Sequence edits in a nanobody directed at an actinomycete thioredoxin family protein

The target was a thioredoxin family protein from Actinomycetes. The site comprised its C-terminal helix, the strand and loop leading into that helix, and the end of an earlier helix. All structures and outcomes below were predicted, not measured, and real binding may differ.

Target sequence: MQQQTLRDLGVDPGSRVTLLQFSSAFCAPCRATRRVLAGVAAMVDGVEHLEVDAESHLDAVRALDVTGTPTTLIVAGGEVVQRAGGVPTRAQVLAAVAKTLESA

Starting nanobody sequence: QVQLQESGGGLVQPGGSLRLSCAASGSTFSDLNLGWYRQPPGKQREWVATIVDSGYTFYADSVKGRFAISRDNAKNTVYLQMNDLKPEDTAVYYCNAVRGWGSSWGQGTQVTVSS

Modelled complex:
């Protein structure tokens, strides 16, 4: 069940939105993604950023169908509500977070 | 494909004000998420402000309280009102439109803050 996988990765059930990032070692795009996601989490109350090393969490990678790094999953209510590969801009993440918060 | 055209840049003294405009065409405006980025001389492009399609606004710390982003859906235009301008606000300002994970950029307008 996706909810248990998300809890096992450390998704805080108290957060309204989690920006769950899958990363790998030696990955400049992952560092760029980290900066964007951490910035949004710091700016918006109720949003957390959680970064997971894909290579040490292969069961979660398979369970959540993560196909590359960086990958961002937007999590609310114990479920993945949106996902995207690659490096997002701040505007893209803010738009997605706002839409997720409006739906909650 | 959304097309974006900025205007309103120029030379202004420290403490002055400018209003930037960005006209959008080629797509439905009301569902776009709009924003401004800037590139100071010799630096990487940085985020300034975003207004989402529902009207919420977000600002970089360096401009909060001085800049105001707004949109006029009837005119397909997003604005950046810049007040209390400082020399460090000197940059090329880019309009940005986002739908989903797609992104479009304008050509930029120069803002120079100098005495």
């Amino acid at each position: 069940m996706q909810q248990q996988t998300l809890r096992d990765l450390g998704v805080d059930p108290g957060s309204r939105v989690t920006l769950l990032q899958f990363s790998s070692a030696f990955c400049a795009p992952c560092r760029a993604t980290r900066r964007v996601l951490a910035g949004v989490a710091a700016m918006v109350d109720g949003v957390e950023h959680l970064e997971v090393d894909a290579e040490s969490h292969l069961d979660a990678v398979r369970a959540l169908d993560v196909t590359g790094t960086p990958t961002t999953l937007i999590v609310a209510g114990g479920e993945v509500v949106q996902r995207a590969g690659g490096v997002p801009t701040r505007a893209q993440v803010l738009a997605a977070v706002a839409k997720t918060l409006e739906s909650a | 494909q959304v097309q974006l055209q900025e205007s309103g840049g120029g030379l202004v003294q420290p403490g002055g004000s400018l209003r930037l405009s960005c006209a959008a065409s080629g797509s439905t405006f009301s569902d776009l998420n709009l924003g401004w980025y800037r590139q100071p001389p010799g630096k990487q492009r940085e985020w300034v402000a975003t207004i989402v399609d529902s009207g919420y606004t977000f600002y970089a710390d360096s401009v909060k309280g001085r800049f105001a982003i707004s949109r006029d859906n009837a005119k397909n235009t997003v604005y950046l009102q810049m007040n209390d301008l400082k020399p460090e606000d000197t940059a090329v300002y880019y309009c940005n439109a986002v739908r989903g994970w797609g992104s479009s950029w304008g050509q930029g307008t120069q803002v120079t803050v100098s005495s």

Residues are numbered sequentially along each chain, without an antibody numbering scheme. In the starting model, binder CDR2 lay along the target's final helix, and CDR3 reached the adjoining strand and loop. From the binder's framework, Y37 hydrogen-bonded to the backbone of target A91, while W47 rested on target M43, R90 and L94. Every edit was made in the binder, and each design was compared with the parent sequence, meaning the best design up to that point.

(1) G102T replaced a CDR3 glycine that grazed target Q92. The modelled interaction was essentially unchanged, and the parent sequence was kept. Threonine made the same marginal contact, suggesting that there was room for a side chain but little for it to engage.

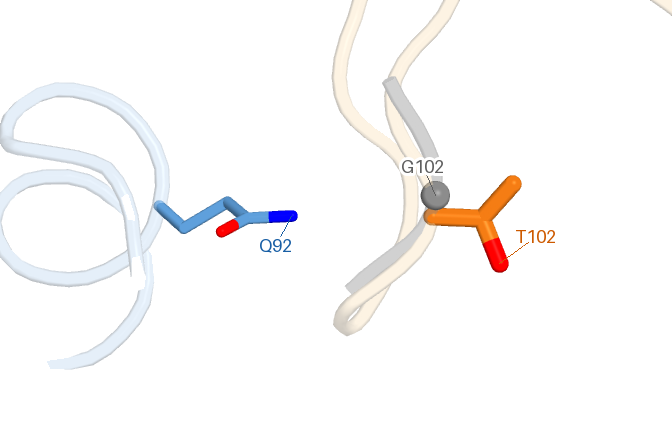
G102T near target Q92, with the old residue in gray, the new side chain in orange and the target in blue. Throughout, dashed lines are the polar contacts of just the one model drawn; the text counts only contacts that most of the models share.

(2) V52P altered a CDR2 valine that sat against target A95 and A98. The edit was expected to reduce affinity and was dropped. The variant could not be placed reliably on the target. Proline lacks a backbone NH and restricts the chain, so it may have distorted the segment facing these alanines.

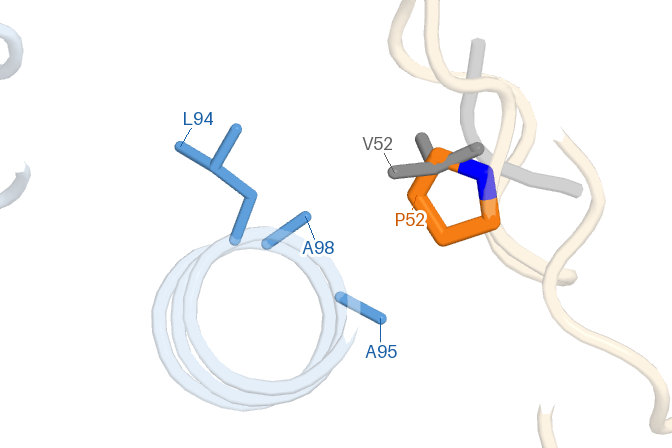
V52P with target L94, A95 and A98.

(3) G102H put histidine in place of the CDR3 glycine at the fringe of target Q92. Predicted affinity stayed about level, and glycine was retained. The binding geometry was uncertain, so no contact could be assigned to the ring.

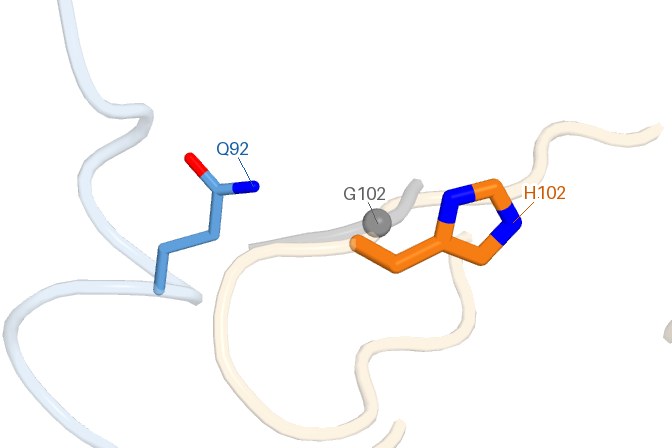
G102H beside target Q92.

(4) N33W+W101T changed a CDR1 asparagine that contacted target A95 and a CDR3 tryptophan that lay across target Q82, A84, P88 and Q92. The tryptophan's backbone also hydrogen-bonded to that glutamine. The modelled interaction got weaker, and neither edit was kept. No dependable pose emerged. Loss of the broad indole surface at 101 and crowding at 33 were both plausible causes, but could not be separated.

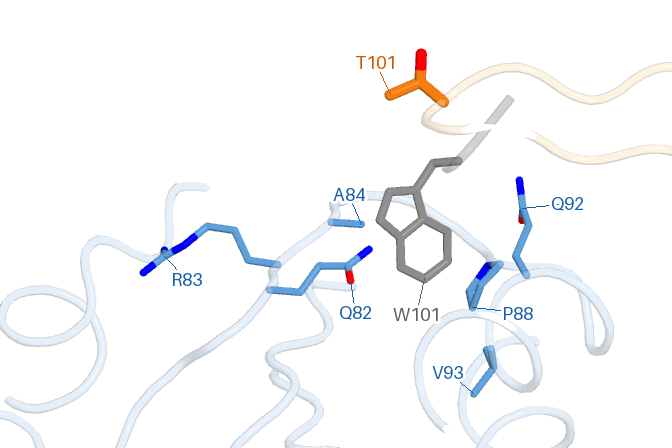
W101T, with the variant superimposed on the earlier design's pose, among target Q82, R83, A84, P88, Q92 and V93.

(5) Y59S shortened a CDR2 tyrosine that only brushed target M43. Expected affinity fell, so tyrosine stayed. The resulting complex was poorly defined, and so slight an original contact did not explain the loss. The ring may have helped support the nanobody's own structure.

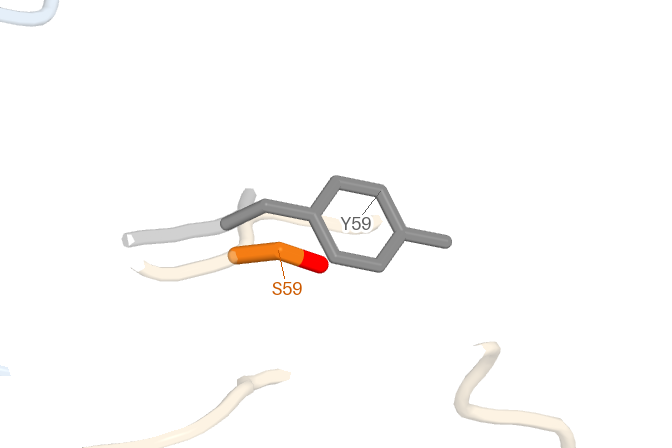
Y59S, with no target residue near enough to be drawn.

(6) V98A trimmed a CDR3 valine that leaned on target Q92. This weakened the modelled interaction and was not carried forward. The variant's placement was uncertain, but alanine was probably too short to preserve the valine's packing near the start of the helix.

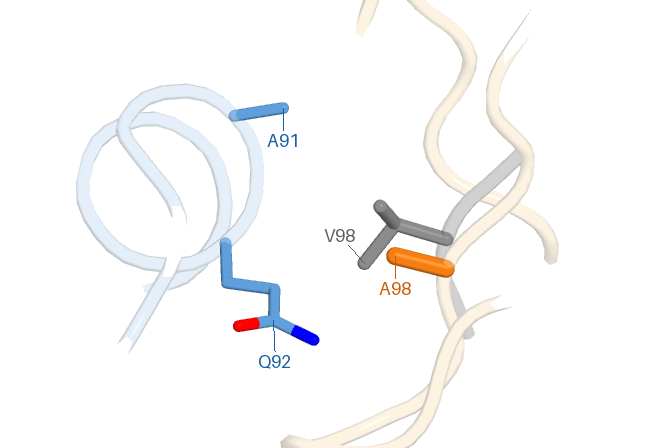
V98A with target A91 and Q92.

(7) T57I exchanged a CDR2 threonine that had no consistent contact with the target. The modelled interaction got stronger, and this design became the parent sequence. Isoleucine had no consistent contact either, leaving the gain unexplained by the interface. An indirect effect on CDR2 conformation was possible, since isoleucine keeps threonine's strand-favoring β-branch while being more hydrophobic.

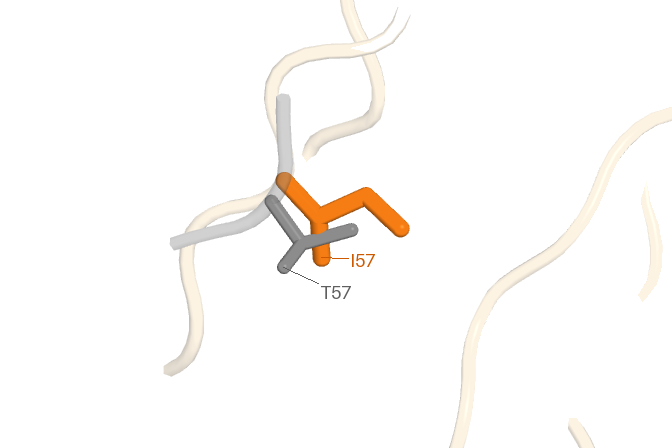
T57I, with no target residue within drawing range.

(8) S54D replaced the CDR2 serine that hydrogen-bonded to target E102. A large reduction in affinity was predicted, and the edit was discarded. Although no reliable pose was obtained, the chemistry suggested a cause: a hydroxyl able to donate a hydrogen bond to the glutamate had become a carboxylate likely to repel it.

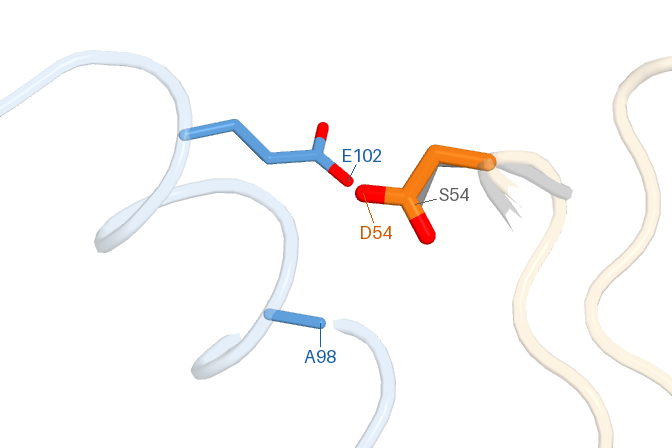
S54D overlaid on the earlier design's pose, with target A98 and E102.

(9) V52I+G102E enlarged the CDR2 valine on target A95 and A98 and replaced the CDR3 glycine bordering target Q92. The modelled interaction got much weaker, leaving the parent sequence in place. The new contacts could not be established. An extra carbon may have crowded the helix, or the added charge may have been unfavorable, but neither edit was tested alone.

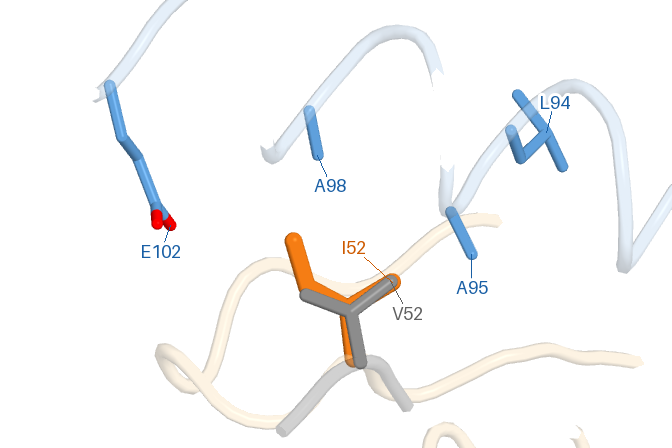
V52I facing target L94, A95, A98 and E102.

(10) W101Y substituted the CDR3 tryptophan that covered target Q82, A84, P88 and Q92. In this parent sequence it hydrogen-bonded to the backbone of target R83, and through its own backbone to target Q92. Predicted affinity dropped sharply, and tryptophan was retained. The variant had no well-defined pose. Tyrosine, though aromatic, probably could not reproduce the indole's breadth or hydrogen-bond geometry.

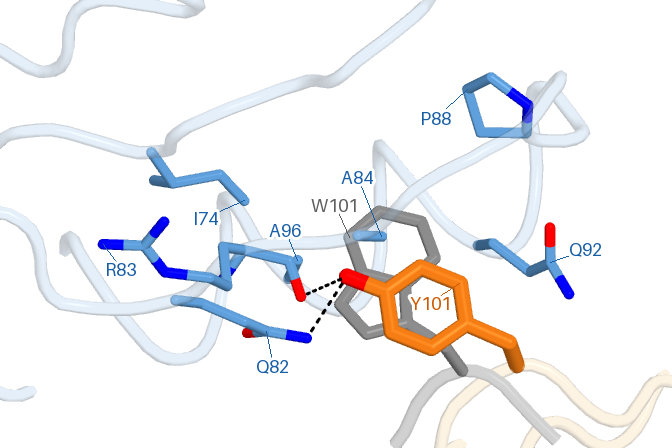
W101Y among target I74, Q82, R83, A84, P88, Q92 and A96.

(11) F58Y added a hydroxyl to the CDR2 phenylalanine resting on target M43 and L94. It was expected to reduce affinity and was set aside. The geometry was unresolved, but a polar group may have been costly to bury against these nonpolar side chains.

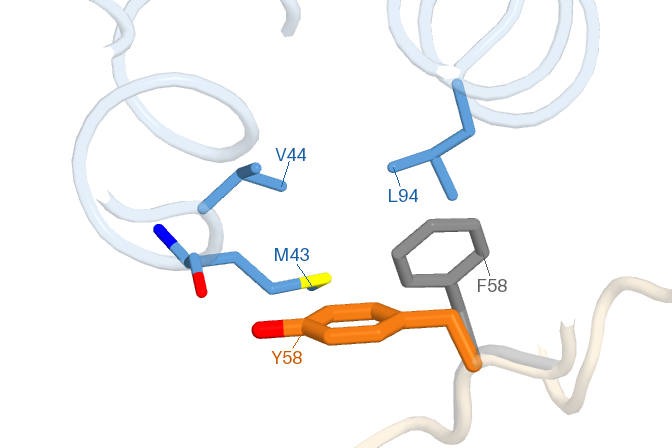
F58Y placed on the earlier design's pose, with target M43, V44 and L94.

(12) F58Y+W101K changed both the phenylalanine on target M43 and L94 and the tryptophan spanning the target's strand, P88 and Q92. The modelled interaction became far weaker, and both edits were dropped. No trustworthy pose was found. Because the loss exceeded that for F58Y alone, lysine probably added to it, a flexible charged chain being a poor substitute for a flat ring.

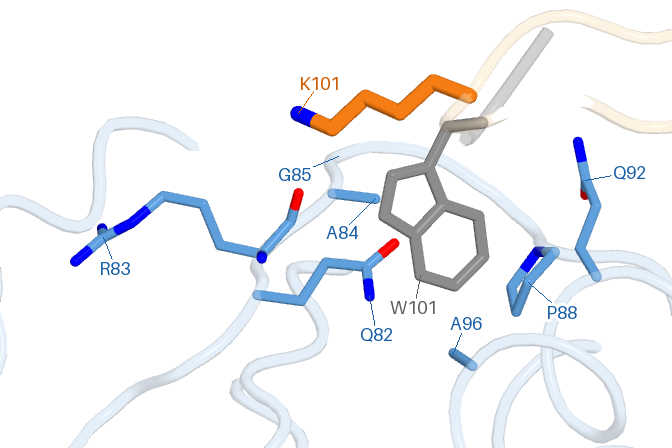
W101K, with the variant overlaid on the earlier design's pose, among target Q82, R83, A84, G85, P88, Q92 and A96.

(13) Y56R replaced a CDR2 tyrosine that lay against target E102. The edit was expected to enhance affinity greatly and joined T57I in the parent sequence. Arginine only skimmed target V44 and L101, while binder F58 gained packing against target V44. No salt bridge to target E102 was seen, and arginine's own contacts hardly explained so large an effect. Better seating of F58, or a more favorable charge balance near the glutamate, may have contributed.

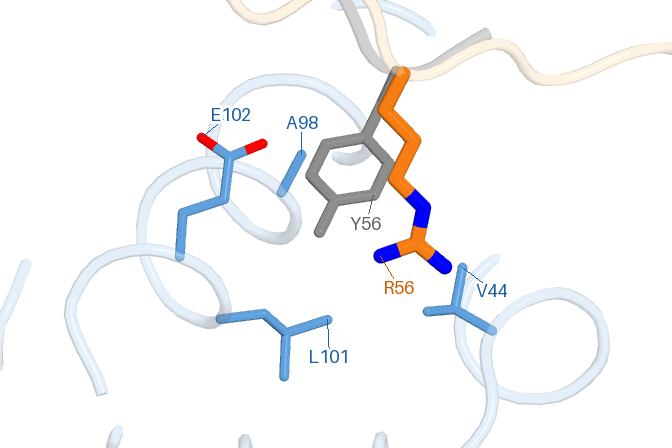
Y56R with target V44, A98, L101 and E102.

(14) F58Y was made in the new parent sequence, where the phenylalanine contacted target M43, V44 and L94. The modelled interaction got weaker, so phenylalanine remained. Tyrosine still met target M43 and L94 but no longer packed against V44. Together with design 11, this suggested that the hydrophobic patch accommodated a hydroxyl poorly.

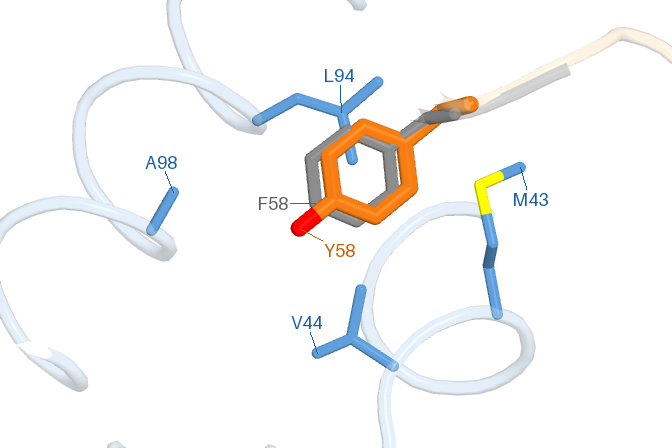
F58Y with target M43, V44, L94 and A98.

(15) T50L+S103D changed a CDR2 threonine in slight contact with target A91 and L94 and a CDR3 serine that just reached target Q92. Predicted affinity rose, and both edits entered the parent sequence. Leucine settled against target A91, L94 and A95, while aspartate lay against target Q92 and hydrogen-bonded to it. Binder W101 also gained contact with target I74 and A96. Leucine probably filled space over the nonpolar helix face, and the carboxylate offered an acceptor for the glutamine, but neither edit could be credited separately.

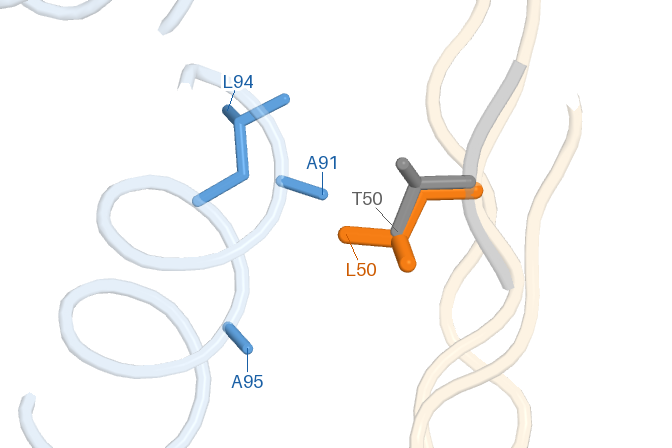
T50L facing target A91, L94 and A95.

(16) G102Y introduced an aromatic ring at the CDR3 glycine that lightly touched target Q92. The modelled interaction changed little, and the edit was not adopted. Tyrosine likewise made only glancing contact with that glutamine. As with threonine and histidine, the position appeared to tolerate a side chain without benefiting from it.

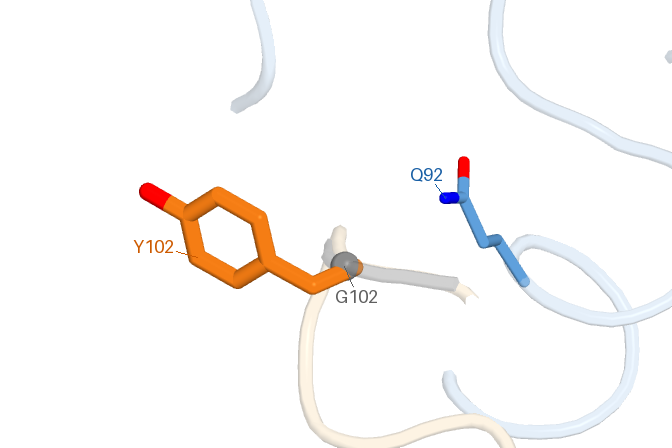
G102Y next to target Q92.

The best design overall was design 15, which carried T50L+Y56R+T57I+S103D. Its modelled interaction was far stronger than that of the starting nanobody, and its interface was predicted with confidence.

Final nanobody sequence: QVQLQESGGGLVQPGGSLRLSCAASGSTFSDLNLGWYRQPPGKQREWVALIVDSGRIFYADSVKGRFAISRDNAKNTVYLQMNDLKPEDTAVYYCNAVRGWGDSWGQGTQVTVSS

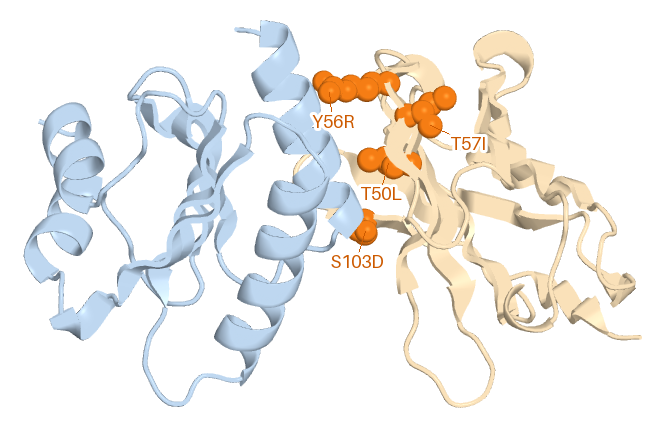
The whole final complex, with the target in pale blue, the binder in pale orange and side chains that differ from the start as orange spheres.

Taken together, the predictions favored close nonpolar packing along the target's final helix. Binder L50 covered target A91, L94 and A95, binder V52 met target A95 and A98, and binder V98 rested on target A91 and Q92. Binder F58 occupied the patch formed by target M43, V44, L94 and A98. Binder N33, Y37 and W47 kept their starting contacts, though none was edited alone. Between the target's helix and strands, tryptophan was preferred at binder position 101, where it finally contacted target I74, A84, P88, Q92, V93 and A96 and hydrogen-bonded to Q82 and Q92.

Around this core, the predictions favored serine at binder position 54 as a partner for target E102, arginine at 56, isoleucine at 57 and tyrosine at 59, the last three for reasons their contacts left unclear. Aspartate at 103, favored together with leucine at 50, supplied a partner for target Q92. Binder position 102 offered no predicted gain from any single edit tried. Changes to avoid on this evidence were proline at 52, a hydroxyl on the ring at 58, a shorter side chain at 98, replacement of W101, the pair V52I+G102E, and an acid at 54, beside a target glutamate that in the final model already had binder D53 close by.